# Designing a nanobody against Perkinsus FAM136A

The target is protein FAM136A from Perkinsus, possibly just one domain of it.

Target sequence: MTDEFRNAQSELNAKVEKMSDLIQIRLLKVGRKVAAQTLKCFDTNGDDYKAVERCQQDAAQPAMKLQQELQHDSQAVSNMIQSCVNACMPASGSNSELMANPETRKAVEAEFDRCAAKCVRDAMPKFDQLEKTSLASIDRVAKE

Starting nanobody, numbered sequentially rather than by an antibody scheme: EVQLVESGGGLVQAGGSLRLSCVASGIILPFDKMAWYRQPPGNERDWVATILMIFTDYADSVKGRFTVSRDNAKNTLYLQMNSLEPEDTATYYCWDKHRDIWGQGTLVTVSS

Computed backbone of the complex, before any changes:
Amino acid sequence: MTDEFRNAQSELNAKVEKMSDLIQIRLLKVGRKVAAQTLKCFDTNGDDYKAVERCQQDAAQPAMKLQQELQHDSQAVSNMIQSCVNACMPASGSNSELMANPETRKAVEAEFDRCAAKCVRDAMPKFDQLEKTSLASIDRVAKE
Amino acid sequence: EVQLVESGGGLVQAGGSLRLSCVASGIILPFDKMAWYRQPPGNERDWVATILMIFTDYADSVKGRFTVSRDNAKNTLYLQMNSLEPEDTATYYCWDKHRDIWGQGTLVTVSS
Repeated sequence: MTDEFRNAQSELNAKVEKMSDLIQIRLLKVGRKVAAQTLKCFDTNGDDYKAVERCQQDAAQPAMKLQQELQHDSQAVSNMIQSCVNACMPASGSNSELMANPETRKAVEAEFDRCAAKCVRDAMPKFDQLEKTSLASIDRVAKE
Repeated sequence: EVQLVESGGGLVQAGGSLRLSCVASGIILPFDKMAWYRQPPGNERDWVATILMIFTDYADSVKGRFTVSRDNAKNTLYLQMNSLEPEDTATYYCWDKHRDIWGQGTLVTVSS
């Protein structure tokens, strides 16, 4: 076995970790904006604690919508990779028969390795696009 | 307010199964590297499993028995534990690497 799938996974994992760090850093802009607006809720509403609560909920709303958007976009990429890798699996009805023959088992495992590695490698540009889209969405919400 | 809350622990006999949950408030799970750790009685915390996006990794002692997964719609991380052994007895913690925050833990006791 060439370990192509494992190597591809390691490379993509490193890319995803870098993307995650960038997104977390960029999200600080939204967090700062929400914190500032939330603090103003106290200044604006005084002792009206129900008005303070509504104000804080309103201040948080754009960040909540952003979270849903980011989760949706990232889930779409994750689902595509998972579907691609799942399609690399041998037909279920003959798995035990295929694995009983050592020569056939080796060929099936090698084909899965190559197929699944291709799924991961083809996903690299999708994560580049996810990064761009995610950062743009964050910047849009951070901007007034 | 970022918060991790574990649940699903309890008493189970050897060979049994449990599923732990970690509800993550204020965290965007697909972009946070999350992990399960466990602390056996009188010992230090040991790494159990890690997940980032669809990528998972496991400690040798739990490979093939434990599965980490995520439900983004519920903002929840799961640990499915099968074929439990008494040595799996521990308090299980959810950890977010990027924010360096821990949950309060959930106790799993495996009796022989």

All structures here are predicted, and every verdict on binding is computed from their interfaces rather than measured.

## The CDR1 and CDR3 loops

With the starting nanobody as the template, the design to beat, what happens with valine in place of its Phe31 and asparagine in place of its Arg99?

Result: The variant is predicted to impair binding. Phe31 lies against the target's Met19, Ser20, Ile23, Ser74 and Leu130, whereas the shorter valine reaches only Val16, Met19 and Ser20. Asn99 loses arginine's hydrogen bond to target Gln24. Either change could be responsible, and neither is kept.

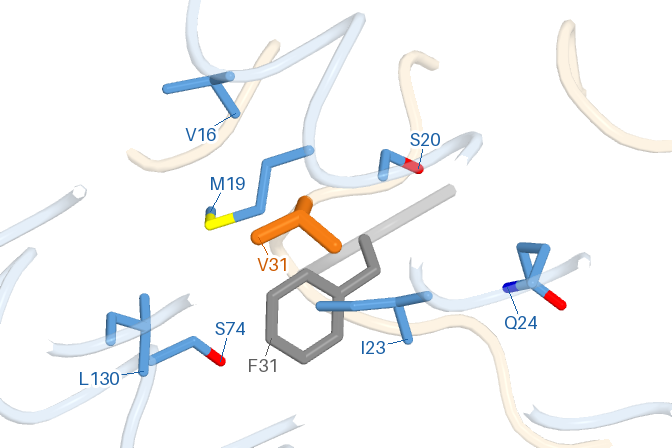
Valine in place of Phe31 near Met19, Ser20 and Ile23, with the old side chain gray, the new one orange and target residues blue. Here and below, any dashes link polar atoms that lie close in one sampled model; the text goes by what most predictions agree on, which may be fewer bonds.

## The CDR2 loop

What if asparagine stands in place of both Met53 and Phe55 in the binder?

Result: This is expected to reduce affinity sharply. In the template, Met53 touches the target's Val16 and Phe127, and Phe55 its Gln9 and Leu12. The variant has no reliable placement, perhaps because small polar amides cover this largely nonpolar patch poorly.

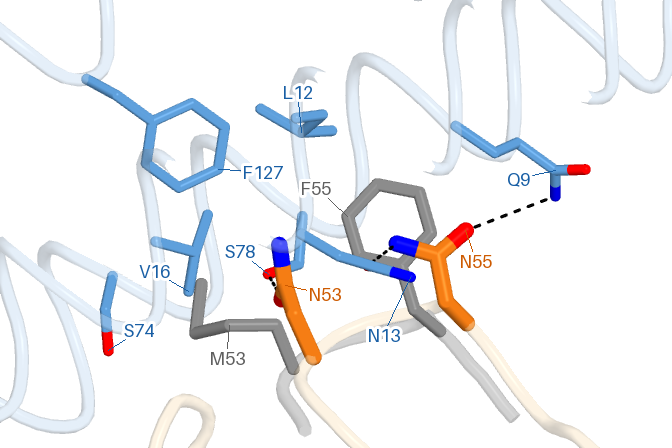
Asparagine in place of Met53 and Phe55, near target Leu12, Val16 and Phe127.

How does the nanobody fare with tyrosine in place of both Leu52 and Phe55?

Result: The pair is predicted to impair binding severely. Leu52 normally rests on target Val16. Added bulk or hydroxyl groups may fit badly here, but the modelled complex is too uncertain to tell.

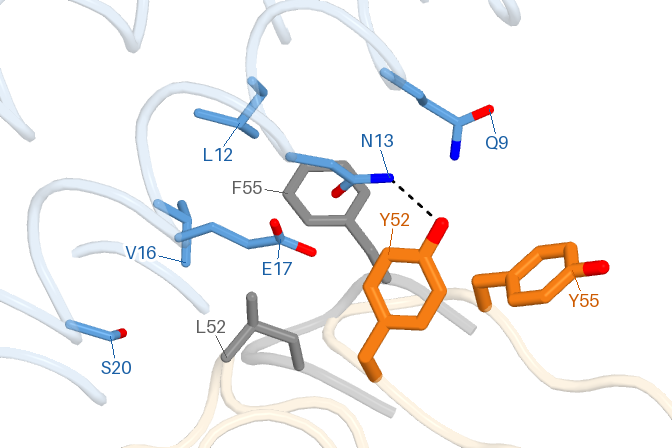
Tyrosine in place of Leu52 and Phe55, near target Gln9, Leu12 and Val16.

What about lysine in place of Phe55, on its own?

Result: This single change is expected to reduce affinity greatly, and no dependable binding arrangement emerges. A flexible, charged side chain is probably a poor substitute for a nonpolar ring beside target Leu12.

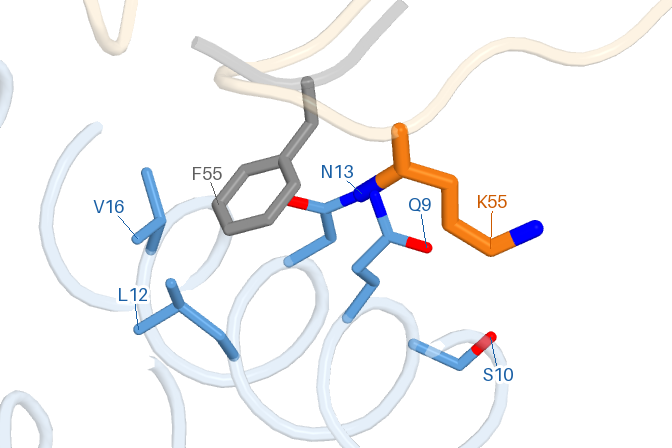
Lysine in place of Phe55, near target Gln9 and Leu12.

## CDR1 and position 99

What follows from glycine in place of the binder's Phe31 and isoleucine in place of its Arg99?

Result: The variant is predicted to leave binding about the same, so the template stays. Glycine only grazes the target's Val16 and Ser20, and binder positions 32 and 99 both lose their hydrogen bonds to Gln24. Ile54 and Phe55 gain contacts with target Gln82 and Phe5, but the contacts do not fully explain why losing the ring costs so little.

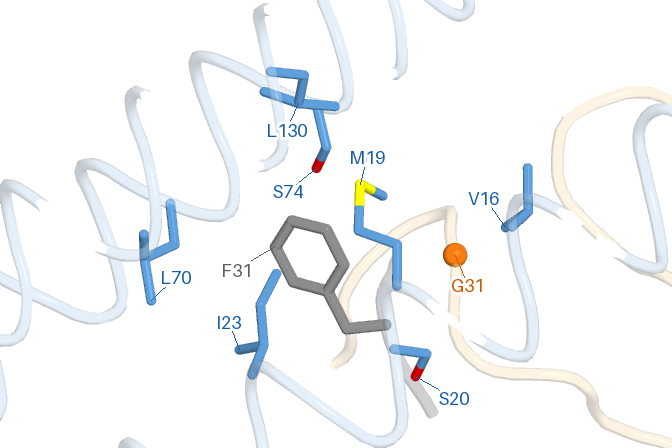
Glycine in place of Phe31, near target Val16, Met19 and Ser20.

What does threonine do in place of the binder's Ile27?

Result: It is expected to leave affinity essentially unchanged and is not adopted. Isoleucine only brushes the target's Gln67 and Gln71, while threonine sits against Gln67 and hydrogen-bonds to it. Lost hydrogen bonds from binder Phe31 and Asn75 may cancel that gain.

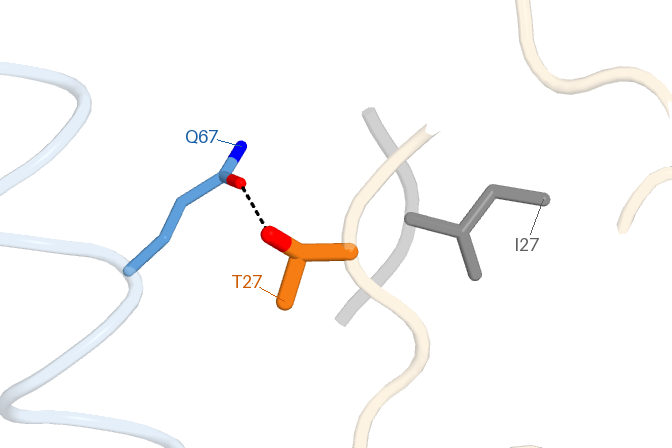
Threonine in place of Ile27, beside target Gln67.

And proline in place of Ile27, with histidine in place of Arg99?

Result: Together they are predicted to impair binding. Proline meets target Gln67, but histidine finds no lasting partner, and framework Asn75 loses its hydrogen bond to target Gln71. The two changes' effects cannot be separated.

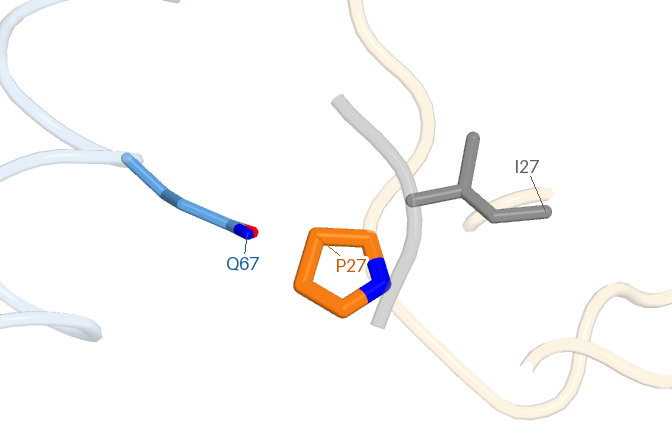
Proline in place of Ile27, beside target Gln67.

## CDR2 positions 52 and 55

What comes of phenylalanine in place of the binder's Leu52 and glutamine in place of its Phe55?

Result: The combination is expected to reduce affinity substantially. With no trustworthy model of the complex, crowding at target Val16 and added polarity beside Leu12 are only possible explanations.

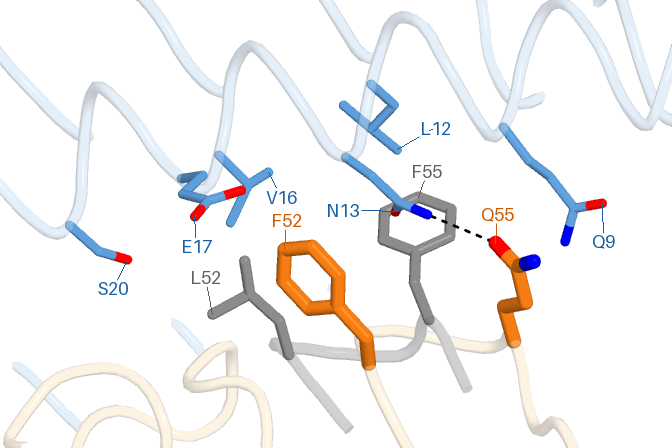
Phenylalanine in place of Leu52 and glutamine in place of Phe55, near target Leu12 and Val16.

How does tyrosine in place of Phe55 behave alone?

Result: It is predicted to impair binding, though less than lysine does. The ring keeps target Gln9 but loses Leu12, and hydrogen bonds from binder Phe31, Asp32 and Asn75 disappear. Even one added hydroxyl seems to disturb the fit.

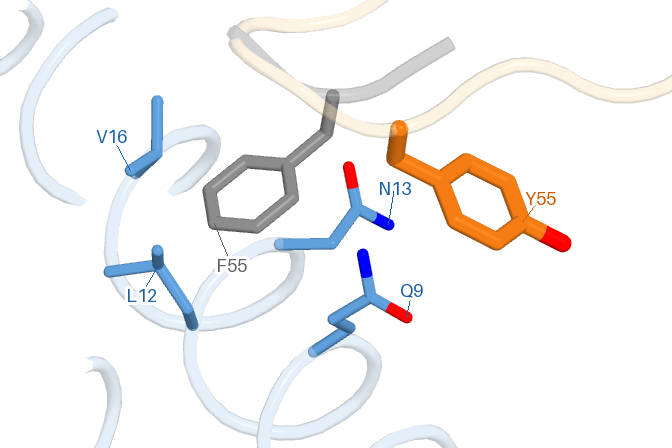
Tyrosine in place of Phe55, near target Gln9 and Leu12.

What happens with alanine in place of Leu52 and leucine in place of Phe55?

Result: These changes are expected to reduce affinity, and the nanobody's position is again uncertain. Both side chains stay nonpolar but shrink, which suggests that covering the target's Leu12 and Val16 also takes the right size and shape.

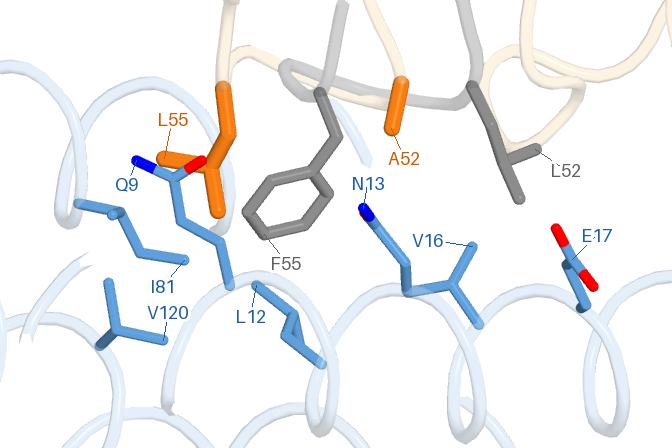
Alanine in place of Leu52 and leucine in place of Phe55, near target Leu12 and Val16.

## The middle of CDR1 and its neighbors

What is the effect of phenylalanine in place of the binder's Leu29 and asparagine in place of its Asp32?

Result: The variant is predicted to improve binding and becomes the template. Leucine scarcely reaches target Gln71, whereas the larger ring settles on target Leu27. Asn32 keeps the hydrogen bond to Gln24 without aspartate's charge. Binder Pro30 gains target Leu70, and Ile28's backbone bonds to Gln67. Fuller nonpolar contact may help, but neither change is isolated.

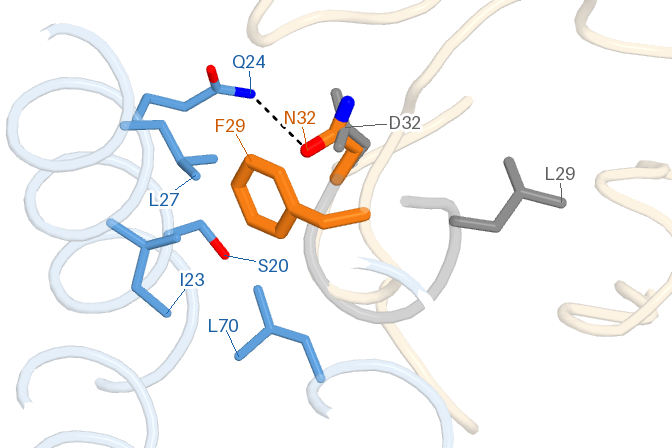
Phenylalanine in place of Leu29 and asparagine in place of Asp32, near target Gln24, Leu27 and Leu70, with the old binder laid onto the new pose.

On this template, what about leucine in place of both Phe29 and Phe31?

Result: Little change is expected in affinity, and both rings are retained. Leu29 trades target Leu27 for Leu70 and Gln71. Leu31 loses Ile23 but keeps Met19, Ser74, Leu130 and the backbone bond to Ser20. New contacts from binder Ile27 and Pro30 may compensate.

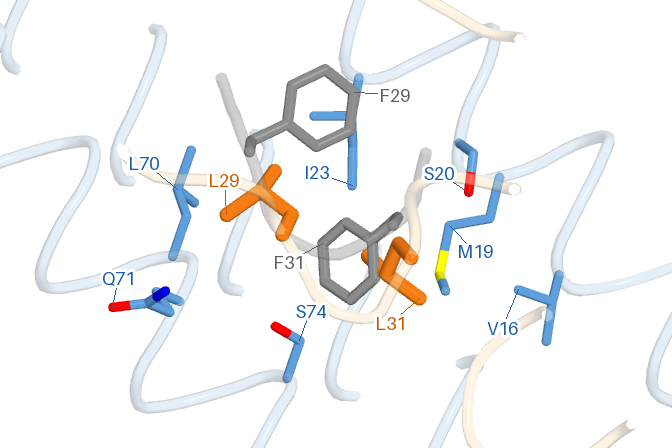
Leucine in place of Phe29 and Phe31, near target Met19, Ile23, Leu70 and Gln71.

How do alanine in place of the binder's Pro30 and leucine in place of its Ile54 fare?

Result: They are predicted to impair binding. Proline lies against the target's Leu70 and Gln71, while alanine only skims Gln71 and Ser74. In CDR2, leucine keeps target Ser78 but loses Ile81. Either loss of nonpolar contact could matter.

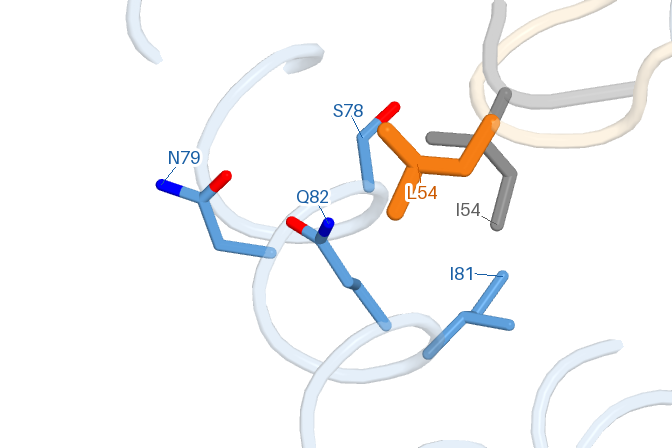
Leucine in place of Ile54, near target Ser78 and Ile81.

What if leucine stands in place of Phe31 while Phe29 remains?

Result: This change is expected to reduce affinity. Leucine gives up the target's Ser20 and Ile23 for Val16 and Phe127, and binder Phe29 and Pro30 lose target Leu27 and Leu70. Since the double-leucine variant holds level, the cost apparently depends on the rest of the loop.

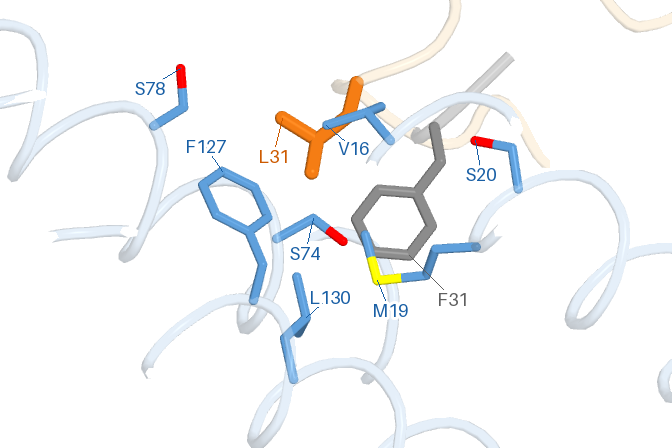
Leucine in place of Phe31, near target Val16, Met19 and Phe127.

What does isoleucine do in place of Pro30?

Result: It is predicted to impair binding. Contact moves from the target's Leu70 and Gln71 to Ser74 and Gln75, and binder Ile28 and Phe31 lose their backbone hydrogen bonds. Proline's rigid ring may help shape the loop.

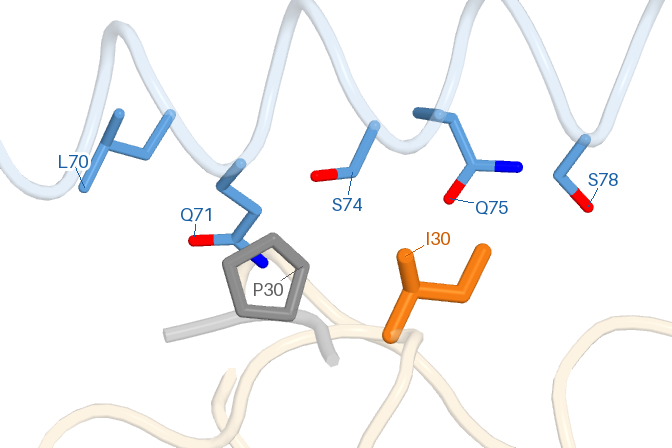
Isoleucine in place of Pro30, near target Gln71, Ser74 and Gln75.

## Positions 98 and 31

In CDR3, what follows from serine in place of His98?

Result: Serine is expected to enhance affinity, and this variant becomes the template. Histidine leans on target Gln24, while serine hardly reaches Ser20. Binder Ile27 gains target Gln68 and Gln71, Ile28's backbone bond moves to Gln71, and Phe29 leaves target Leu27. Serine's own contacts do not explain the gain; removing bulk may let CDR1 reseat.

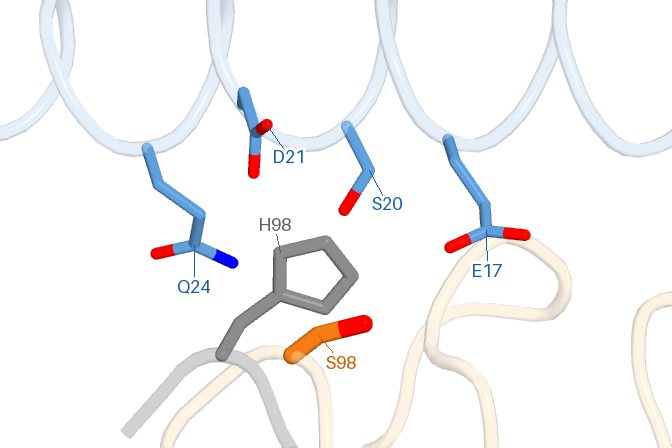
Serine in place of His98, near target Ser20 and Gln24.

With Ser98 present, what happens with leucine in place of Phe31?

Result: The change is predicted to impair binding, so phenylalanine stays. Leucine keeps the target's Met19 and Ser74 but exchanges Ser20 and Ile23 for Val16, and binder Asn75 loses its bond to Gln71. The ring seems to span this site better alongside Phe29.

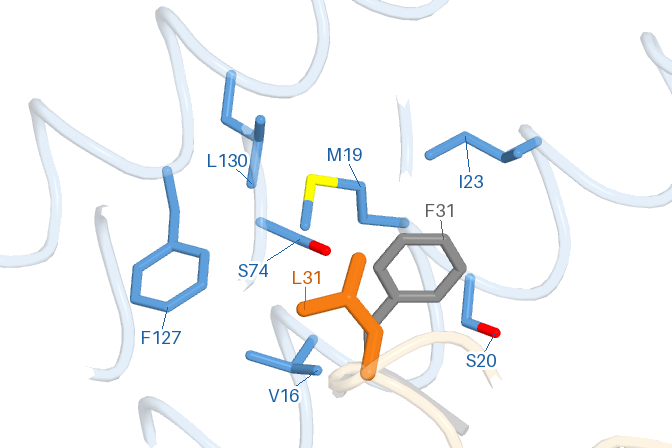
Leucine in place of Phe31, near target Val16, Met19 and Ile23.

## What the target wants from a binder

The best design carries Phe29, Asn32 and Ser98. It is predicted to improve binding greatly over the start, with moderate confidence in the modelled interface.

Final sequence: EVQLVESGGGLVQAGGSLRLSCVASGIIFPFNKMAWYRQPPGNERDWVATILMIFTDYADSVKGRFTVSRDNAKNTLYLQMNSLEPEDTATYYCWDKSRDIWGQGTLVTVSS

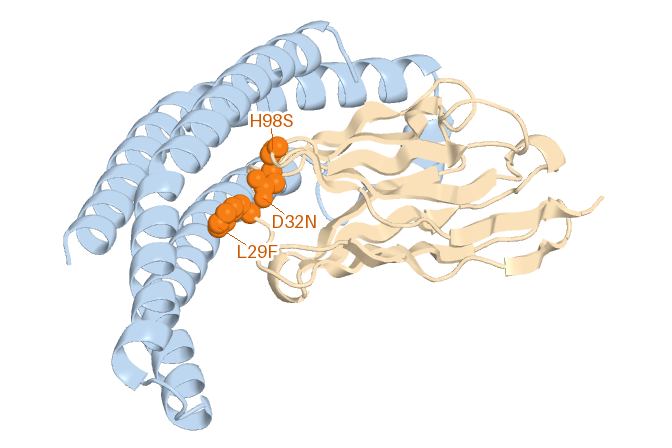
The whole final complex, with the target pale blue, the binder pale orange and side chains that differ from the start as orange spheres.

The predictions favor nonpolar side chains laid across the target's helices. In CDR2, Phe55 covers target Phe5, Gln9, Leu12 and Val120, and every variant replacing it is expected to reduce affinity. Leu52 and Met53 meet target Val16, and Ile54 meets Ile81, though none of these is changed alone.

In CDR1, they favor Pro30, Phe31 against target Met19 and Ile23, and Phe29 paired with Asn32, the ring finally resting on target Gln67, Leu70 and Gln71. Position 31 tolerates smaller residues only in some combinations. At position 98, small serine is preferred to histidine.

Polar contacts complete the model: binder Lys33 and Lys97 form salt bridges with target Glu17, and framework Asn72 and Asn75 hydrogen-bond to target Gln75 and Gln71, although these positions are untested. The predictions argue against charge or added polarity at position 55, against replacing Pro30, and against swapping Phe31 alone for leucine.